# Tuning a minibinder against a DUF3168 domain-containing protein

The starting design is a 64-residue, three-helix minibinder that rests its first two helices against a DUF3168 domain-containing protein.

Target sequence: MDEVFWALLSGSSAVQSLVGERIFWGIAPQSAGLPYLVLNIISATDNPHMQGAGGFFQYRVQVDSYGADRSAARTLSRAVRGEINGTRAGEIRLILFDAEREIFESGADGRPFRISQDYIVTWRPDHG

Starting design: SNERLRILSQLAEDAEDFTAGELRHIIGFLERNVVVESKEEEIIFEKSIRILSDEVVKKLKEQQ

Predicted complex (target, then binder):
């Protein structure tokens, strides 16, 4: 799932024009220039099927858009949502935007602005 | 914009490509989260839910 999800974002001209290849699973390098994306799998649910059909997975994926200012973070977050919400790609059956929140760390001057988005990803391995 | 309603409507058109289990979970999410703001949107929502529900029933009968 994660390779396909990453490829959807990295293959988007809208996203690529903003972050280039700065799309990181887990944590960004300390030297990463802004803006950038950080992706995290928050949960994964295996849904075993009854007889005759393979199961499917539902992932909650958090996409964090980091910008030098609020406008840059928002522009990036909107580019991500516009690219992947409602999208199907191979084993990714559907991506659904669930929720969004702005996160400002108190007392941390110079810290990047972050908009955090949750996506529900329905994944079916190619054996169904 | 009503992105979720557009996705729900598209799902109804593409429902044959999904399994019953996938549809049930996806419909559950969209049904709980779609906001209908007009009579036109209500018609689309109800039609889409009916098509999807019928497809789920059809798929479950084909399994058993």
């Amino acid at each position: 799932m994660d390779e396909v999800f990453w490829a959807l974002l990295s293959g988007s001209s809208a996203v690529q024009s903003l972050v280039g290849e700065r799309i990181f699973w887990g944590i960004a390098p300390q030297s990463a220039g802004l803006p950038y994306l950080v992706l995290n799998i928050i949960s994964a649910t295996d849904n075993p099927h009854m007889q005759g059909a393979g199961g499917f997975f539902q992932y909650r994926v958090q996409v964090d858009s980091y910008g030098a200012d609020r406008s840059a973070a928002r522009t990036l977050s909107r580019a991500v949502r516009g690219e992947i919400n409602g999208t199907r790609a191979g084993e990714i059956r559907l991506i659904l935007f669930d929720a969004e929140r702005e996160i400002f760390e108190s007392g941390a001057d110079g810290r990047p602005f972050r908009i955090s988005q949750d996506y529900i990803v329905t994944w079916r391995p190619d054996h169904g | 914009s009503n992105e979720r309603l557009r996705i729900l409507s598209q799902l109804a058109e593409d429902a044959e490509d999904f399994t019953a289990g996938e549809l049930r979970h996806i419909i559950g999410f969209l049904e709980r989260n779609v906001v209908v703001e007009s009579k036109e949107e209500e018609i689309i929502f109800e039609k889409s839910i009916r098509i999807l529900s019928d497809e789920v029933v059809k798929k479950l009968k084909e399994q058993q």

On binder helix 1, E3 forms a salt bridge with target R81, while D14 and D17 pair with target R88. On helix 2, E22 pairs with target R93 and R124, and I26, F29 and L30 cover a largely hydrophobic strand surface around target L94 and L96.

All structures and binding effects here are computed, not measured. Each variant is built from and compared with the reference, the best design so far. Substitutions always refer to the binder.

## Variant 1

Q: K59, on helix 3, has no lasting contact with the target. What does K59L do?

A: It is predicted to be neutral. Leucine makes no steady contact either, so the change in charge probably goes unnoticed by the target.

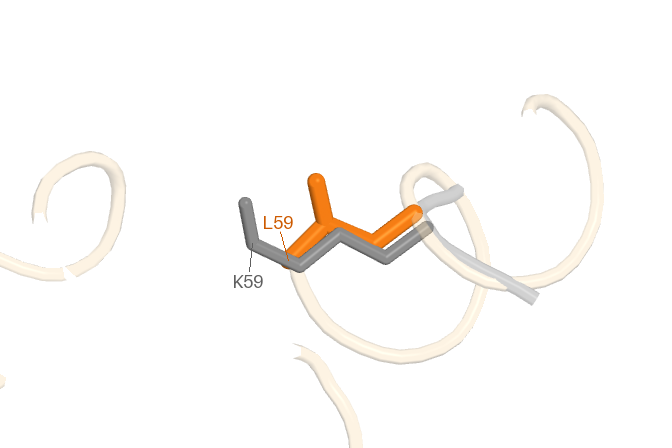
K59L, with no target residue near enough to draw; close-ups show the old side chain in gray, the new in orange and target residues in blue. Each close-up shows one of several predicted models, with close polar atoms joined by dashes; some don't hold up in repeat predictions, and the text doesn't count them.

## Variant 2

Q: F29 lies against target L96, D98 and I120, while E55 on helix 3 has no steady partner. How does F29Y/E55Q fare?

A: Predicted affinity holds level. Tyrosine keeps the ring's contacts and adds a hydrogen bond to target D98, and Q55 stays unengaged. The new bond may merely replace bonds to water.

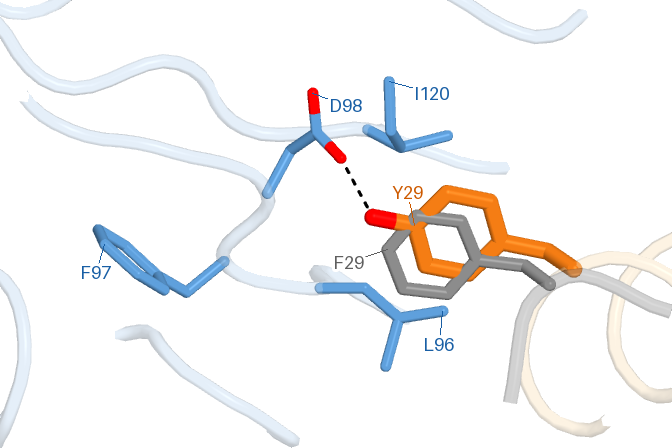
F29Y with target L96, F97, D98 and I120.

## Variant 3

Q: I7 touches target N85, G86 and L96. E22 touches target F56 and pairs with R93 and R124. What follows from I7T/E22A?

A: Predicted affinity falls sharply. The variant cannot be placed reliably on the target, so its contacts are unknown. Losing hydrophobic bulk at 7, the charge at 22, or both could be responsible.

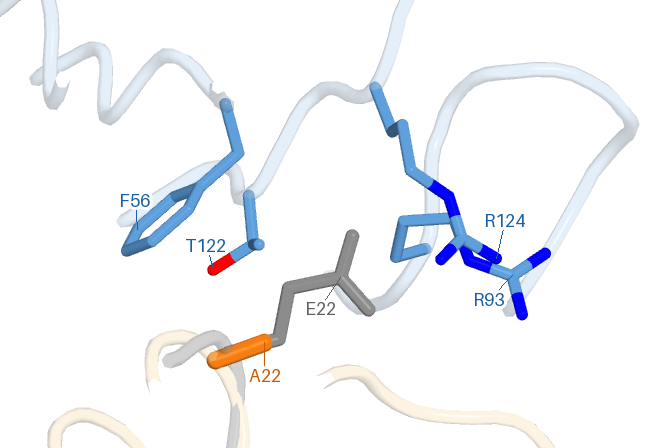
E22A, laid onto the earlier design's pose, with target F56, R93, T122 and R124.

## Variant 4

Q: I26 sits against target L94 and T122, and Q63, at the end of helix 3, has no stable contact. What is the effect of I26F/Q63A?

A: Predicted affinity increases, and this variant becomes the reference. F26 meets the same target residues, while A63 touches target G52. Elsewhere, binder R4 loses its hydrogen bonds to the backbone of target F97 and D98. The larger ring plausibly fills the space over the strands better, though the two substitutions cannot be separated.

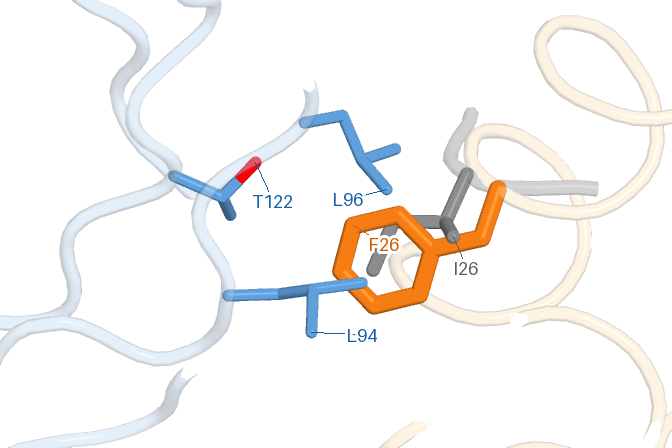
I26F with target L94, L96 and T122.

## Variant 5

Q: D17 pairs with target R88, and its backbone hydrogen-bonds to target R93. F29 touches target L96 and D98. Where does D17N/F29Y rank?

A: It ranks far lower. N17 keeps the backbone bond but loses the salt bridge, while Y29 stays on target L96 and hydrogen-bonds to D98 and the F97 backbone. Since F29Y was tolerated in variant 2, the missing charge at 17 is the likelier cause.

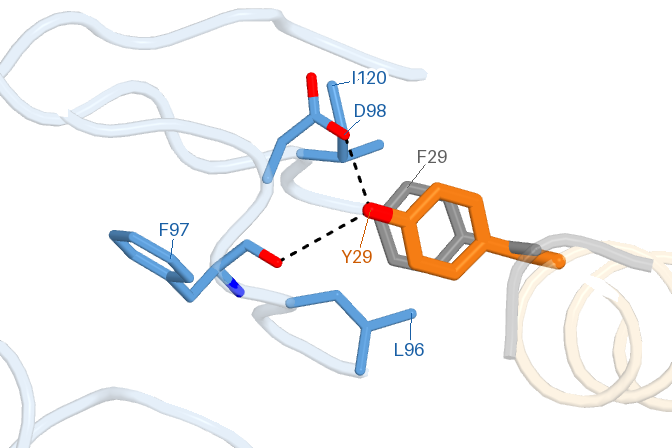
F29Y with target L96, F97, D98 and I120.

## Variant 6

Q: H25, on helix 2, touches target F56 and Q58 and hydrogen-bonds to the latter. What happens with H25R?

A: Predicted affinity is essentially unchanged. Arginine touches the same residues but hydrogen-bonds to target N47 instead, which looks like an even trade.

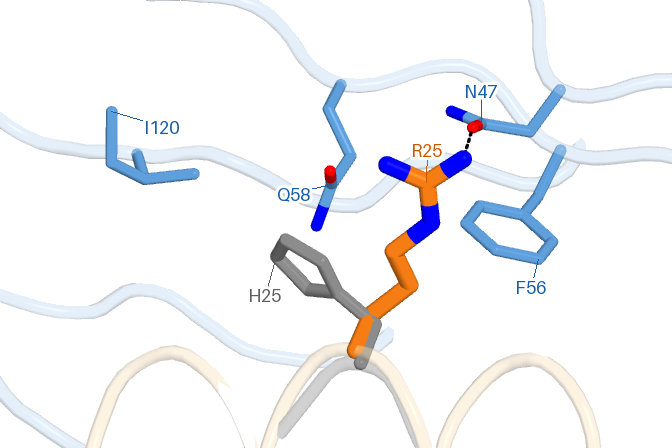
H25R with target N47, F56, Q58 and I120.

## Variant 7

Q: L11, on helix 1, does not consistently touch the target. What does L11V do?

A: It is predicted to be neutral. Valine contacts target L94, and binder R4 regains its bonds to the target backbone, but binder E3 sits less closely against target R81 and N85. These shifts may cancel.

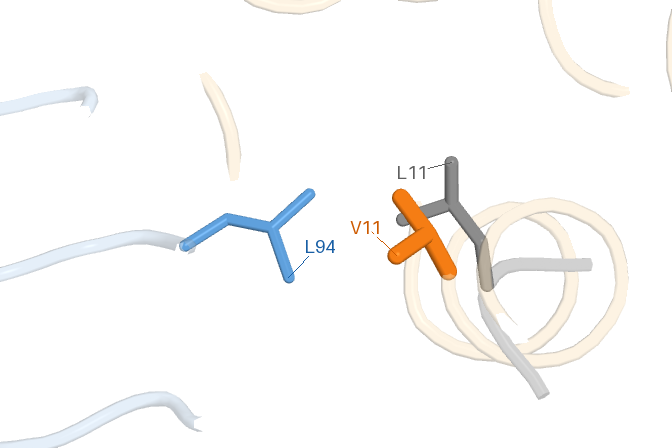
L11V with target L94.

## Variant 8

Q: D17 pairs with target R88, and F29 rests on target L96 and D98. How does D17N/F29E compare?

A: It is predicted to bind much more weakly. N17 again lacks the salt bridge, and E29 touches only target L96. An acid near target D98 may be unwelcome, but D17N is common to this variant and variant 5 and could explain both.

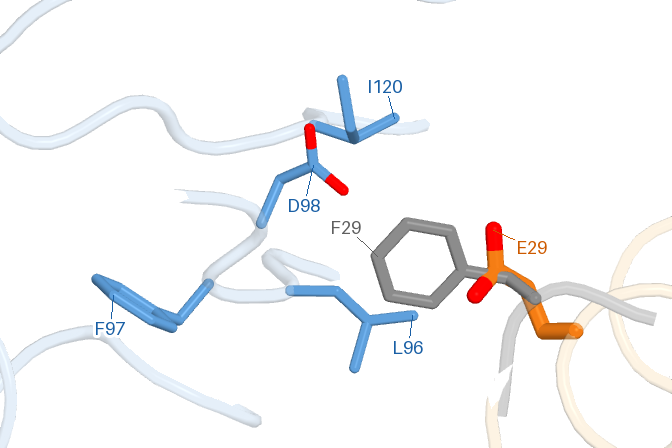
F29E with target L96, F97, D98 and I120.

## Variant 9

Q: E3 pairs with target R81 and hydrogen-bonds to N85. E22 touches target F56 and pairs with R93. What comes of E3L/E22K?

A: The pair is predicted to be strongly deleterious. No dependable bound arrangement emerges. Leucine cannot form a salt bridge, and lysine would bring positive charge toward target arginines, so either could disrupt docking.

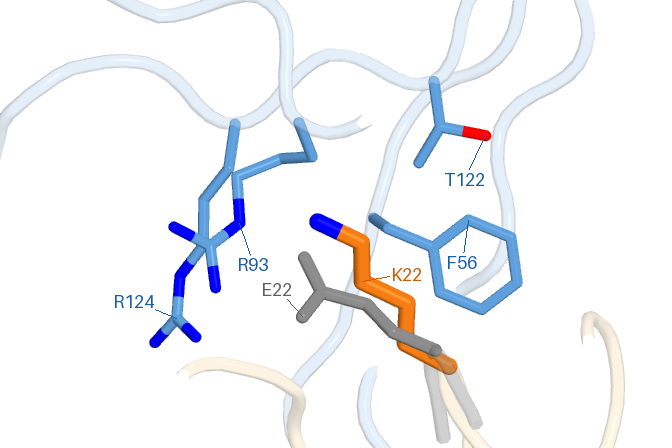
E22K, laid onto the earlier design's pose, with target F56, R93, T122 and R124.

## Variant 10

Q: I7 lies against target loop residues N85 and G86, and A20, on helix 2, touches target A53. What does I7T/A20I do?

A: Predicted affinity decreases steeply. T7 hydrogen-bonds to target N85 but gives up the nonpolar contacts, and I20 finds no steady partner. Together with variant 3, this suggests that threonine is a poor replacement at 7, although A20I may contribute.

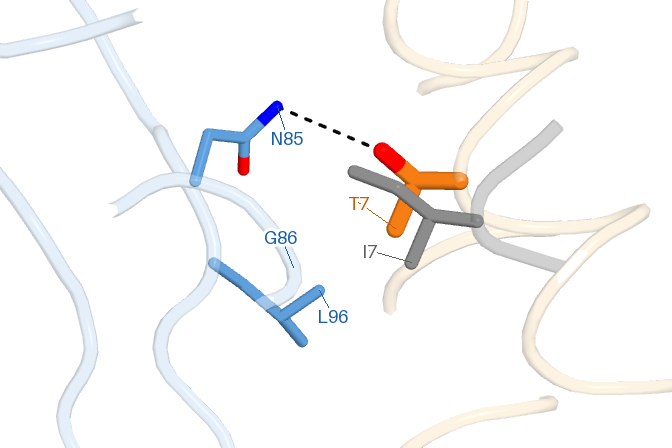
I7T with target N85, G86 and L96.

## Variant 11

Q: E3 reaches target R81 through a salt bridge and N85 through a hydrogen bond. What is the effect of E3N alone?

A: Predicted affinity falls by a wide margin. The shorter, uncharged asparagine holds neither partner. This lone substitution shows that position 3 matters, probably through both charge and reach, which also fits variant 9.

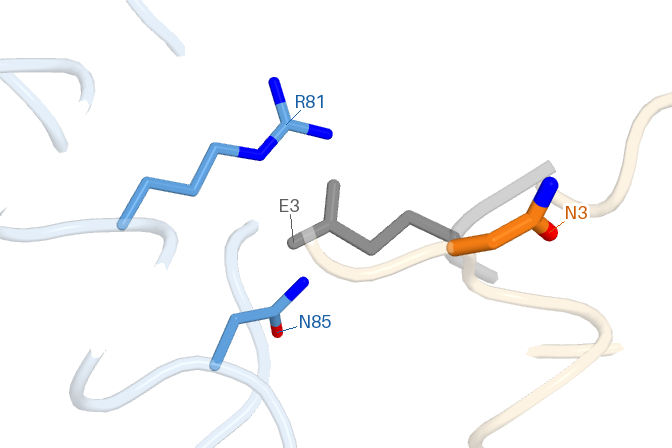
E3N with target R81 and N85.

## Variant 12

Q: I7 touches target N85 and G86, while D17 pairs with target R88. How does I7V/D17E fare?

A: It ranks lower. V7 keeps only target G86, whereas E17 preserves both the salt bridge and the backbone bond to target R93. Reduced coverage at 7 would fit the threonine variants, but the longer acid at 17 may also carry a cost.

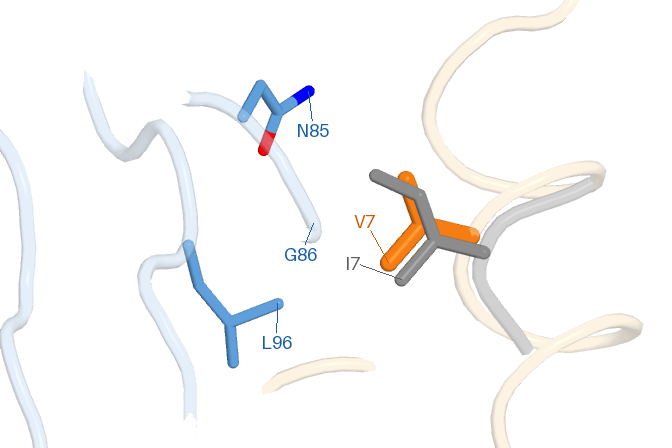
I7V with target N85, G86 and L96.

## Variant 13

Q: L30, on helix 2, only grazes target L96. What does L30F do?

A: It is predicted to be beneficial and becomes the reference, retaining I26F/Q63A. The ring makes full contact with target L96, likely burying more hydrophobic surface. Binder L11 also meets target L94, and binder R4 recovers its bonds to the target backbone.

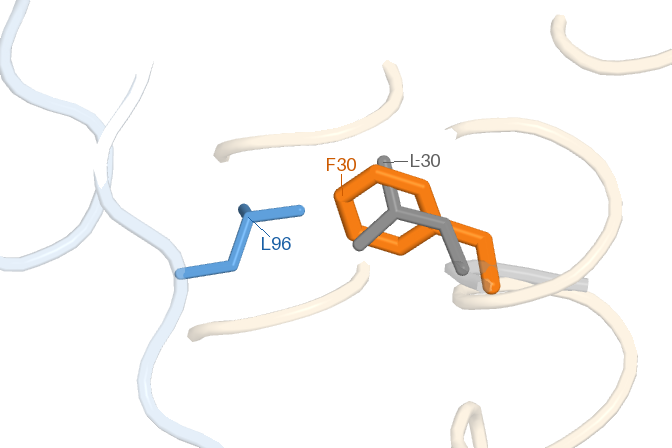
L30F with target L96.

## Variant 14

Q: Neither R6 nor Q10, both on helix 1, engages the target steadily. What follows from R6E/Q10R?

A: The variant ranks about level with the reference. E6 stays unengaged and R10 only brushes target G86, so both charges probably face mostly solvent.

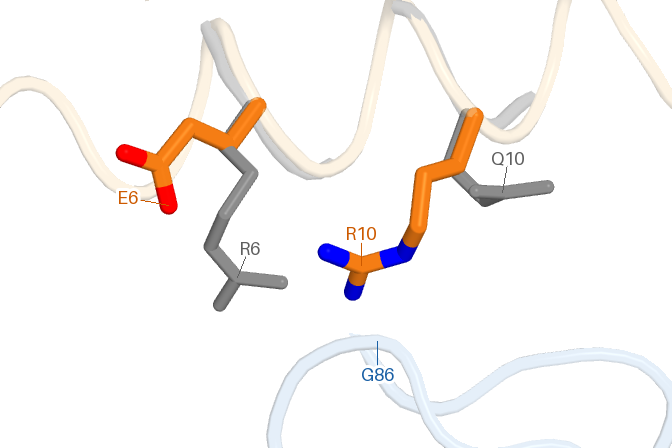
R6E and Q10R with target G86.

## Variant 15

Q: H25 touches target F56 and Q58, and F29 touches target L96. What happens with H25F/F29Y?

A: Predicted affinity stays much the same. F25 keeps target Q58 and exchanges F56 for I120. Y29 keeps target L96 and hydrogen-bonds to the F97 backbone. Both positions appear to accept alternative large side chains without clear gain.

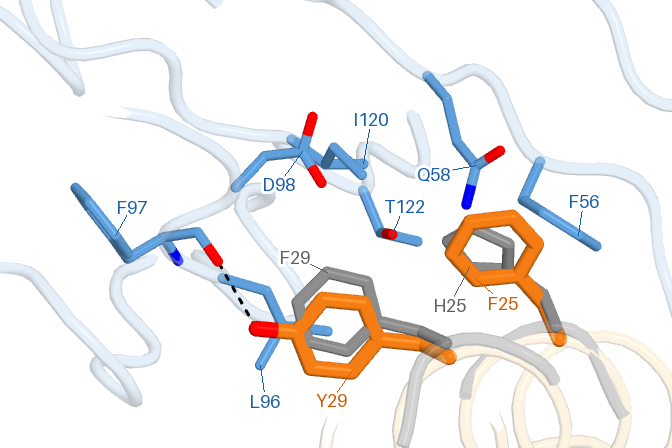
H25F and F29Y with target F56, Q58, L96, F97, D98, I120 and T122.

## Variant 16

Q: F26 covers target L94 and T122. What does F26S do?

A: Predicted affinity decreases. Serine makes only glancing contact with target L94 and loses T122, and binder L11 also comes away from target L94. This supports a need for hydrophobic bulk at 26, consistent with variant 4.

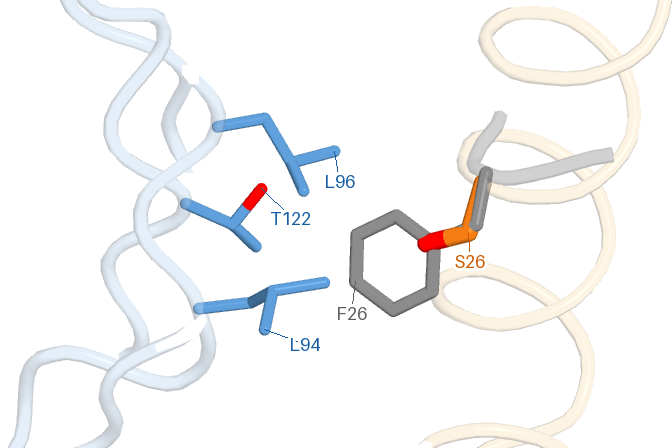
F26S with target L94, L96 and T122.

## Variant 17

Q: L11 now rests against target L94. What is the effect of L11V in this reference?

A: It is again predicted to be neutral. Valine keeps the contact, and binder R24 gains one with target M50. Either aliphatic side chain seems sufficient at 11.

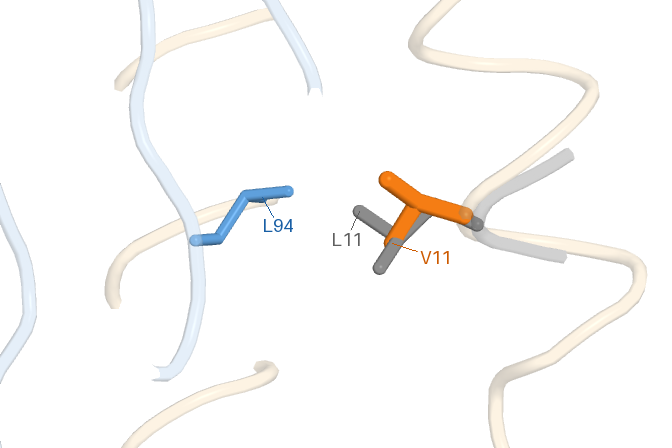
L11V with target L94.

## The final design

The best design overall is variant 13, which carries I26F/L30F/Q63A. It ranks far higher than the start, and its interface is predicted with confidence.

Final sequence: SNERLRILSQLAEDAEDFTAGELRHFIGFFERNVVVESKEEEIIFEKSIRILSDEVVKKLKEAQ

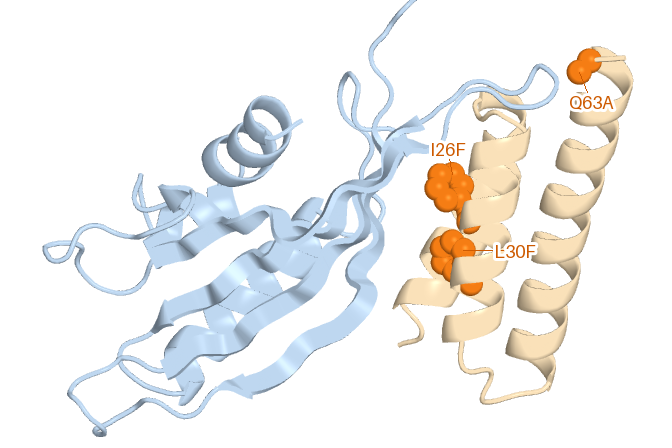
The final complex, with the target in pale blue, the binder in pale orange and side chains that differ from the start as orange spheres.

## What this target wants from a binder

The predictions favor acids facing the target's arginines: binder E3 at target R81, D14 and D17 at R88, and E22 at R93. The evidence is most direct for E3. Positions 17 and 22 were changed only in pairs, and D14 is supported by its contact alone.

They also favor large hydrophobic side chains over the target's strands, with binder F26 on target L94 and T122 and binder F30 on target L96. Isoleucine appears best suited to position 7, against target N85 and G86. Binder R4, bonded to the backbone of target F97 and D98, and F18, against target R88 and R93, add contacts but remain untested.

There seems to be latitude for leucine or valine at 11, histidine, arginine or phenylalanine at 25, and either aromatic tried at 29. The changes tried at 6, 10, 55 and 59 make little predicted difference. The predictions argue against neutralizing or reversing the interface acids, shrinking the side chains at 7 or 26, and counting on an extra hydrogen bond to replace a salt bridge or nonpolar contact.